The target is a DUF403 domain-containing protein from Sulfolobaceae, possibly a single domain of it: MISKSTSYKIFWAGRYLERIENLSRTCLLLLDKGLPLQDFQKYLGINEDIVKYIQRNFEIMREDIRSFGNEKVMNAVASLEGAVYSSKESREYFASVLRFTLLLGEIIEDEISPKNIVNIPKKQEEIKTQSNS

The starting binder is an antibody Fv, numbered sequentially along each chain: VH: EVQLQESGPSLVKPSQTLSLTCSVTGDTINVRFWSWIRKFPGNKLEYMGYIRYDGETNYHPSLKSRISITRDTSKNQYYLQLNSVTTEDTATYYCASNMGTVWGAGTTVTVSS VL: DIVLTQSPATLSVTPGDSVSLSCRASQSIYFVLHWYQQKSHESPRLLIKYADELESGIPSRFSGSGSGTDFTLSINSVETEDFGMYFCQQLLQLPYTFGGGTKLEIK

Folding the sequences together gives this model.
């Protein structure tokens, strides 16, 4: 029962993490092409400022991660929180959010990776490649 | 503008408790992270620990048995307590915000009999 | 503990030279590394956040680069006020270790 609840939180943390990554990456692309963000907001059915939407999705994700995150993960969440609520503007804002979203994703992946569970040296990709040959 | 100022004794005897205060102006300690860092003779820096905006603390593993970081939000101050000091604890002690964004001026503490 | 190794230990230069200071981590710290300057009789000052983000109020002649285990602080056209100690710090996991420092001194 507790493991099912935790599994649900992990799944949705991943969904929200990907959503924030996708939002910030797309906003960067549009800004780099000189395109307005309004069409993107309309396409998604967003009736609020895109920054406010990102903040709301971050808060949901943070609560999901709190149920299973260790110190290293929660510190990465705090770093992303700093970016999400920063006073940076336009391109700099979305670049910062993307950077720390990707960092958080890498840290979560490394913390739950099979290589962190296995007592074998950190040459898993080489062992895997040799076994396929 | 955030400013931090350390205060406390400059001389502490071995086996006693070192107690320092960091007074914060320009921001409330209910946000961010608030750290203690020390610099030993010979320019070696050591991160001692922090108190987080919600009161949670984390410490350097080698200090965990004798360190305590606390706060008083009504005074906008946070504190370092280091028990059972030895001459090896002689250092300049700094308080710092946001993992080192702003540092206090530092206070030199000598542990000597 | 994550060990940060700074090199060189001392770097003697003439004002106007461009220099690079190295920090190497014993394991990957992604980009979670800060650079500090400490001049004589002053407290440390944050220069660079997260490997490459220039702190507000720091001159643009300072820049940072690197990720993983190898990091560089660059100073383009050193000025007389730049002489002093430089430290790197990882903030990935406790203890948040510092490097041993690089002393930048006038030739």
């Amino acid at each position: 029962m507790i493991s099912k609840s935790t599994s649900y939180k992990i799944f949705w943390a991943g969904r929200y993490l990907e959503r924030i990554e996708n939002l910030s990456r797309t906003c960067l692309l549009l800004l780099d092409k000189g395109l307005p963000l309004q069409d993107f907001q309309k396409y998604l059915g967003i009736n609020e400022d895109i920054v406010k939407y990102i903040q709301r999705n971050f808060e949901i994700m943070r609560e999901d991660i709190r149920s299973f995150g260790n110190e290293k993960v929660m510190n990465a969440v705090a770093s992303l929180e700093g970016a999400v609520y920063s006073s940076k503007e336009s391109r700099e804002y979305f670049a910062s959010v993307l950077r720390f979203t990707l960092l958080l994703g890498e840290i979560i992946e490394d913390e739950i990776s099979p290589k962190n569970i296995v007592n074998i040296p950190k040459k898993q990709e080489e062992i895997k490649t040799q076994s396929n040959s | 503008e955030v400013q931090l100022q350390e205060s406390g004794p400059s001389l502490v005897k071995p086996s006693q408790t070192l107690s320092l205060t960091c007074s914060v102006t320009g921001d409330t300690i209910n946000v961010r992270f608030w750290s203690w860092i020390r610099k030993f003779p010979g320019n070696k820096l050591e991160y001692m620990g922090y108190i987080r905006y919600d009161g949670e603390t984390n410490y350097h593993p080698s200090l965990k048995s004798r360190i305590s970081i606390t706060r008083d939000t009504s005074k906008n101050q946070y504190y370092l307590q280091l028990n059972s000091v030895t001459t090896e604890d002689t250092a300049t002690y700094y308080c710092a915000s946001n993992m080192g964004t702003v540092w206090g001026a530092g206070t030199t503490v000598t542990v000597s009999s | 503990d994550i060990v940060l190794t700074q090199s060189p230990a001392t770097l003697s230069v003439t004002p106007g030279d461009s220099v690079s200071l190295s920090c190497r981590a014993s394991q990957s710290i992604y980009f979670v590394l800060h650079w500090y300057q400490q001049k004589s009789h002053e407290s440390p000052r944050l220069l660079i956040k997260y490997a490459d983000e220039l702190e507000s109020g720091i001159p643009s002649r300072f820049s940072g680069s690197g990720s993983g285990t190898d990091f560089t602080l660059s100073i383009n056209s050193v000025e007389t006020e730049d002489f002093g100690m430089y430290f790197c710090q990882q903030l990935l996991q406790l203890p948040y270790t510092f490097g041993g420092g690089t002393k930048l001194e006038i030739k």

The site is mostly helical. Light-chain Tyr30, Phe31 and Val32 cover a largely nonpolar patch around the target's Phe100, Leu103 and Ile107, while light-chain Asp52 and Glu53 pair with its Arg99. Light-chain CDR3 meets target Glu71, Lys72 and Asn75, and heavy-chain Phe33 rests on target Ala78. All structures and outcomes here come from prediction, and none from experiment.

## Mutant 1

Aspartate in place of heavy-chain Thr101, with phenylalanine in place of light-chain Leu92, gives a far poorer predicted binder. Thr101 has no lasting target contact, and Leu92 lies against target Lys72. The mutant cannot be placed reliably, so contacts offer no explanation. The starting design remains the running best.

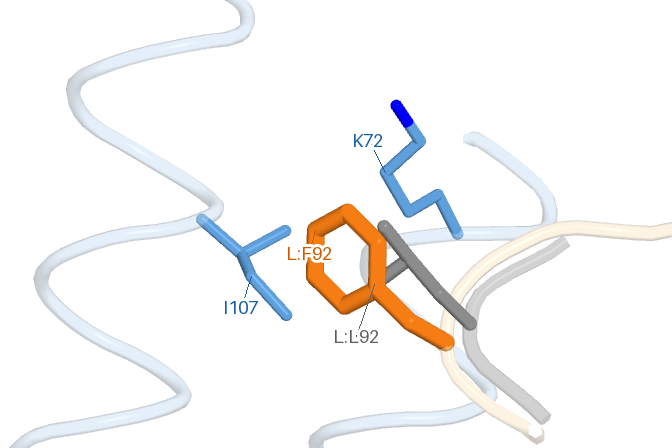
Phenylalanine in place of light-chain Leu92, overlaid on the earlier pose near target Lys72 and Ile107, with the old side chain gray, the new one orange and target residues blue. Here and below, any dashes link polar atoms that lie close in one sampled model; a bond that most other predictions lack is treated as absent in the text.

## Mutant 2

With serine in place of heavy-chain Ile29 and phenylalanine in place of light-chain Leu92, predicted affinity rises. Heavy-chain position 29 stays off the target, but the binder shifts, and light-chain 92 trades target Lys72 for Ile107, a natural nonpolar partner for a ring. Heavy-chain Arg32 gains salt bridges to target Glu59 and Glu81, while light-chain Tyr30, Val32 and Tyr50 lose some contacts. The new pairing plausibly outweighs those losses. Both mutations enter the running best.

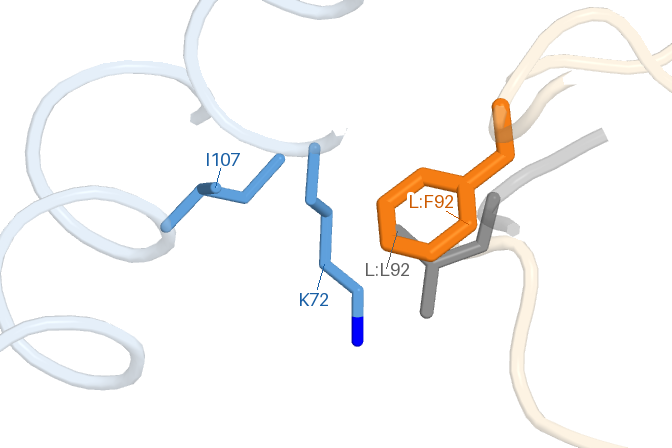
Phenylalanine in place of light-chain Leu92, with target Lys72 and Ile107.

## Mutant 3

Phenylalanine in place of heavy-chain Arg32 and alanine in place of heavy-chain Arg52 are computed to be strongly unfavorable. Each arginine forms salt bridges with target Glu59 and Glu81; Arg32 also leans on target Tyr85, and Arg52 on target Arg62. No dependable pose emerges, probably because neutral side chains leave the acidic patch unpartnered. Both arginines stay.

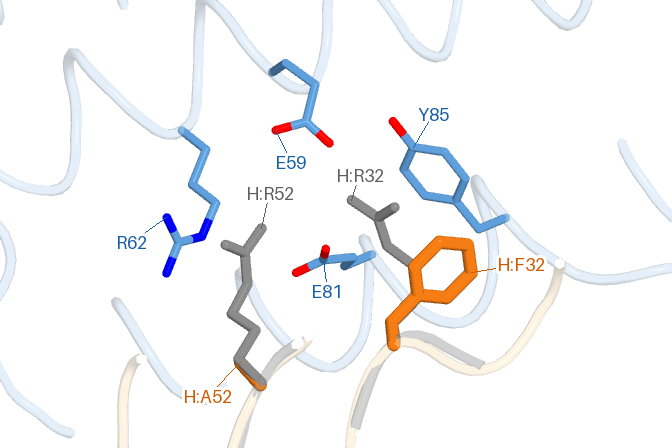
Phenylalanine and alanine in place of heavy-chain Arg32 and Arg52, overlaid on the earlier pose with target Glu59, Arg62, Glu81 and Tyr85.

## Mutant 4

This mutant has isoleucine in place of heavy-chain Val31, aspartate in place of heavy-chain Thr101 and serine in place of light-chain Gln93. Computed binding goes up. Neither heavy-chain position holds a target contact before or after. Gln93 grazes target Lys72 and Asn75, and serine grazes only Asn75. Light-chain Lys49 no longer lies near target Lys88, which may ease repulsion, though the contacts explain little else.

All three mutations carry forward. The running best now includes both changes from mutant 1, so their effect evidently depends on the surrounding sequence.

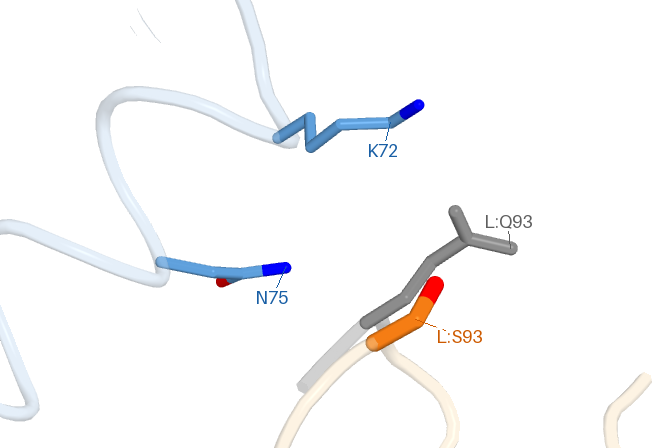
Serine in place of light-chain Gln93, with target Lys72 and Asn75.

## Mutant 5

Predicted affinity falls with lysine in place of heavy-chain Arg32 and proline in place of light-chain Phe92. Lysine keeps the salt bridge to target Glu81 but loses arginine's links to Glu59 and Tyr85. Proline meets target Lys72 instead of Ile107, and the shifted pose costs heavy-chain Phe33 its packing despite some light-chain gains. Arginine's broad, flat head may span partners that lysine cannot, although proline could equally be responsible. Neither mutation is kept.

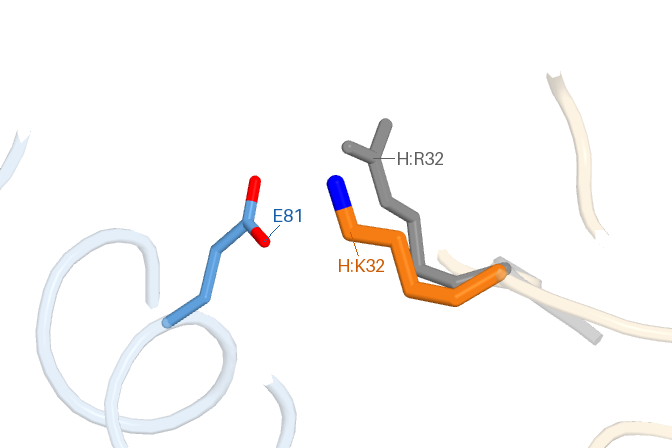
Lysine in place of heavy-chain Arg32 beside target Glu81, with the old binder overlaid on the new pose.

## Mutant 6

Leucine in place of heavy-chain Arg32, tryptophan in place of heavy-chain Tyr50 and leucine in place of light-chain Phe31 make a design far inferior by the score. Its placement is uncertain. Leucine cannot supply Arg32's salt bridges, tryptophan adds bulk where Tyr50 only skims target Ala78, and the ring covering target Arg99, Phe100 and Leu103 is gone. Any of these could matter, and the running best stands.

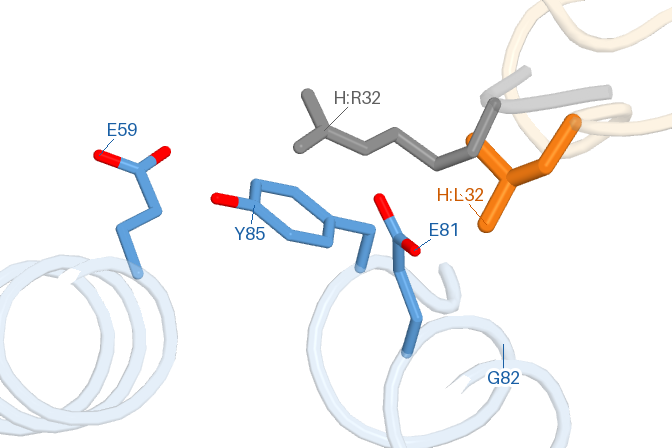
Leucine in place of heavy-chain Arg32, with target Glu59, Glu81, Gly82 and Tyr85.

## Mutant 7

Phenylalanine in place of heavy-chain Gly100, together with isoleucine in place of light-chain Leu94, yields a better predicted binder. Neither the glycine nor the new ring engages the target steadily. Leu94 brushes target Glu71 and Asn75, whereas isoleucine settles against Glu71. The backbone of light-chain Leu91 gains a hydrogen bond to target Asn75, though heavy-chain Arg52 loses target Glu59. A closer fit of light-chain CDR3 may contribute, but neither mutation is tested alone. This becomes the running best.

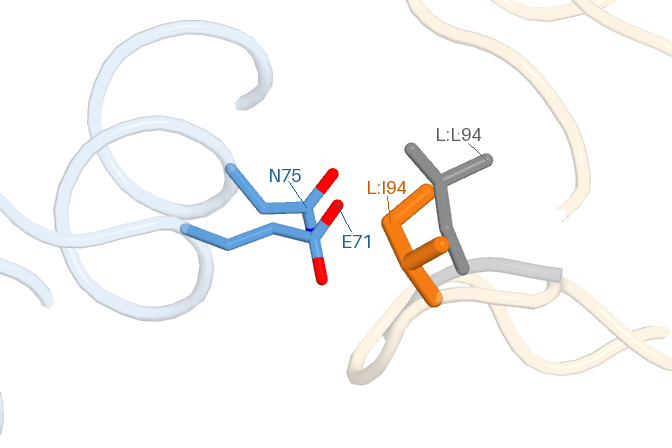
Isoleucine in place of light-chain Leu94, with target Glu71 and Asn75.

## Mutant 8

With leucine in place of heavy-chain Tyr50 and threonine in place of light-chain Phe92, computed binding goes down. The faint touch of Tyr50 on target Ala78 disappears. Light-chain 92 hydrogen-bonds to target Asn75 through its backbone with either side chain, but neighboring Leu91 loses its own bond. Heavy-chain Arg52 regains target Glu59 and light-chain Tyr30 adds contacts, apparently without compensating. The mutations are dropped.

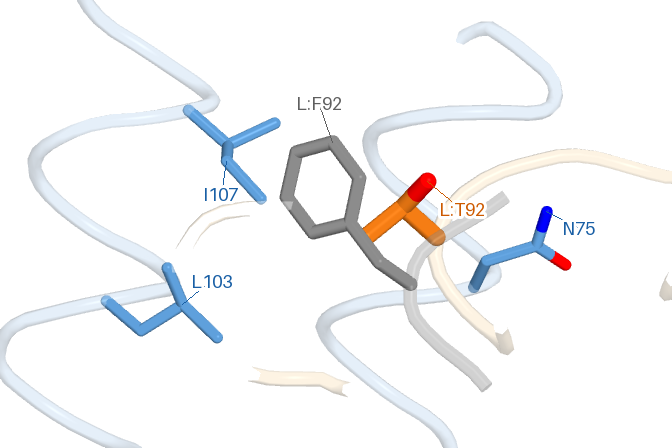
Threonine in place of light-chain Phe92, with target Asn75, Leu103 and Ile107.

## Mutant 9

Glutamate in place of heavy-chain Phe33 and tyrosine in place of heavy-chain Arg52 send predicted affinity sharply down. Phe33 lies over target Ala78 and Glu81, and Arg52 pairs with that same glutamate. The mutant finds no convincing pose. Adding an acid beside Glu81 while removing a positive partner probably turns attraction into repulsion. The running best is unchanged.

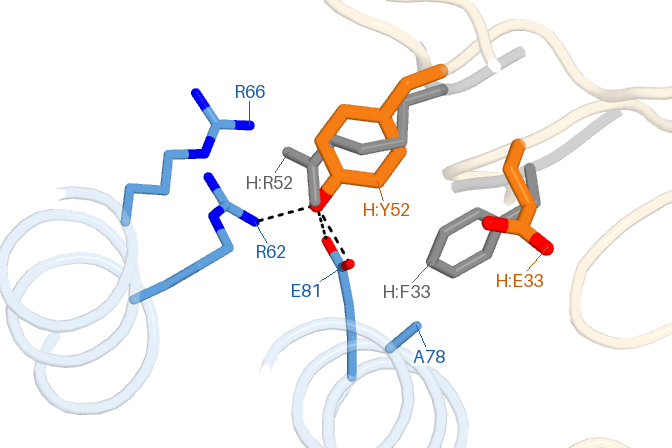
Tyrosine and glutamate in place of heavy-chain Arg52 and Phe33, with target Arg62, Arg66, Ala78 and Glu81.

## Mutant 10

The combination of aspartate in place of heavy-chain Arg52 and alanine in place of light-chain Tyr30 is computed to be very unfavorable. The binding geometry is left unresolved. Aspartate could in principle suit target Arg62, but it reverses the charge facing Glu81. Alanine can reproduce neither Tyr30's packing against target Leu103 and Glu106 nor its hydrogen bond to Glu106. Neither change carries forward.

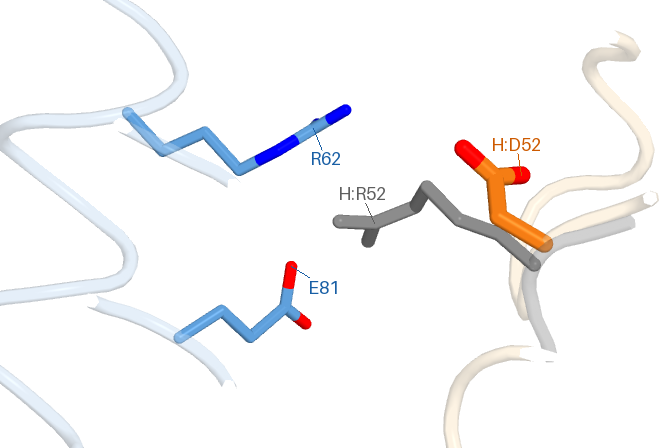
Aspartate in place of heavy-chain Arg52, overlaid on the earlier pose with target Arg62 and Glu81.

## Mutant 11

Here lysine stands in place of heavy-chain Met99, tyrosine in place of heavy-chain Phe100 and leucine in place of light-chain Ile94. The result is a much poorer predicted binder. Met99's light touch on target Ala78 is lost, and heavy-chain 100 still has no stable contact. Leucine keeps target Glu71 and adds Asn75, while light-chain Lys49 again approaches target Lys88. These small differences hardly explain so large a drop. The running best is retained.

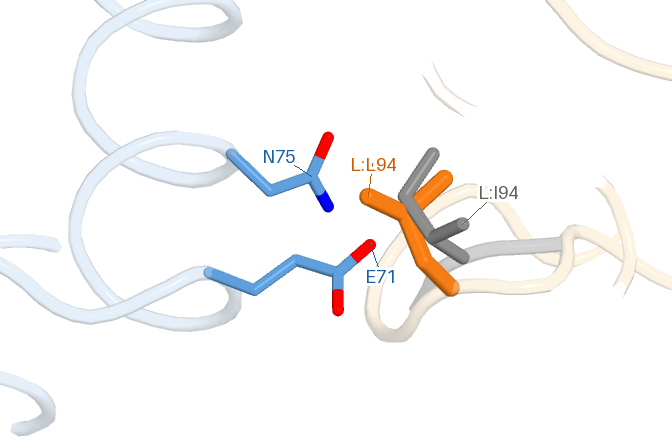
Leucine in place of light-chain Ile94, with target Glu71 and Asn75.

## Mutant 12

Computed binding goes down steeply with leucine in place of light-chain Phe31 and glutamate in place of light-chain Ala51. Leucine keeps target Arg99 and Phe100 but misses Leu103. Unlike alanine, glutamate reaches the target, forming a salt bridge with Arg99. That arginine already pairs with light-chain Asp52 and Glu53, so another acid may add little. Light-chain Leu91 also loses its hydrogen bond, and light-chain Lys49 nears target Lys88. Both mutations are set aside.

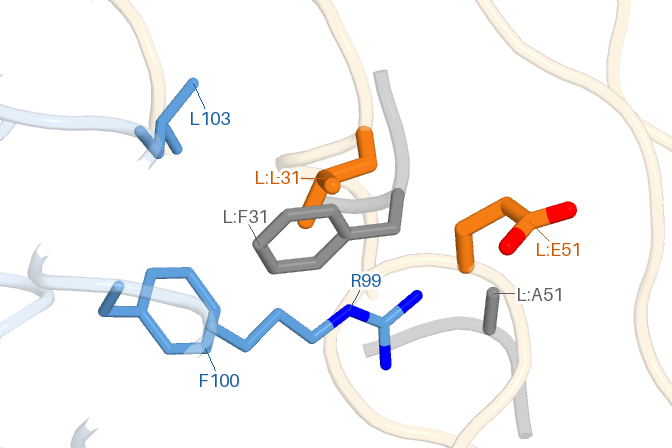
Leucine and glutamate in place of light-chain Phe31 and Ala51, with target Arg99, Phe100 and Leu103.

## Mutant 13

A design with asparagine in place of heavy-chain Arg52 and lysine in place of light-chain Ile94 is inferior by the score. Asparagine gives up the salt bridge to target Glu81, and target Arg62 exchanges heavy-chain Glu56 for Asp54. Lysine forms no salt bridge with target Glu71; it hydrogen-bonds to Asn75, which loses its bonds to the backbone of light-chain 91 and 92. The new contacts seem an inadequate trade, and the running best holds.

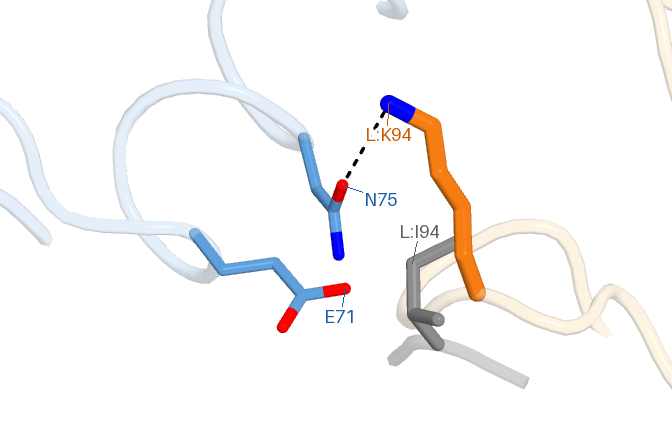
Lysine in place of light-chain Ile94, with target Glu71 and Asn75.

## Mutant 14

With tyrosine in place of heavy-chain Phe33 and tryptophan in place of light-chain Glu53, predicted affinity falls. Tyrosine preserves the packing and adds a hydrogen bond to target Glu81. Tryptophan spreads over target Lys88, Glu92, Ala95 and Ser96 but forfeits salt bridges to Lys88 and Arg99. Charge pairing may matter more here than coverage, though the mutations are not separated. Neither is adopted.

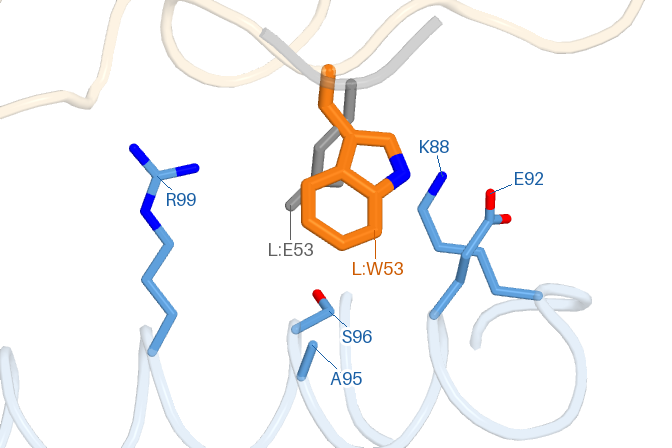
Tryptophan in place of light-chain Glu53, with target Lys88, Glu92, Ala95, Ser96 and Arg99.

## What the target favors

Mutant 7 is the overall best, a far better predicted binder than the start, with a moderately confident interface. It carries heavy-chain Ser29, Ile31, Phe100 and Asp101, and light-chain Phe92, Ser93 and Ile94.

Its sequence is: VH: EVQLQESGPSLVKPSQTLSLTCSVTGDTSNIRFWSWIRKFPGNKLEYMGYIRYDGETNYHPSLKSRISITRDTSKNQYYLQLNSVTTEDTATYYCASNMFDVWGAGTTVTVSS VL: DIVLTQSPATLSVTPGDSVSLSCRASQSIYFVLHWYQQKSHESPRLLIKYADELESGIPSRFSGSGSGTDFTLSINSVETEDFGMYFCQQLFSIPYTFGGGTKLEIK

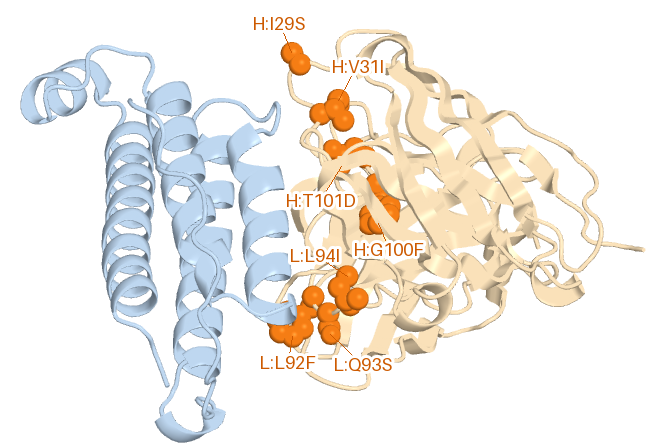
The final complex, with the target pale blue, the binder pale orange and side chains that differ from the start as orange spheres.

Because the mutations come in groups, preferences at single positions are inferences. On the heavy chain, the predictions favor arginines at 32 and 52 facing the target's Glu59 and Glu81 patch, a ring at 33 over Ala78, and an acid at 56 for Arg62 and Arg66.

On the light chain, they favor aromatics at 30, 31 and 50 along the target's Phe100 and Leu103 surface, and acids at 52 and 53 for its Arg99 and Lys88. Light-chain CDR3 does best with Phe92, with Ile94 against target Glu71, and with Tyr96 and the backbone of 91 and 92 bonding to target Asn75.

The predictions discourage replacing either heavy-chain arginine, placing acids beside target Glu81, shrinking the light-chain rings, and trading established salt bridges or backbone hydrogen bonds for extra contacts elsewhere.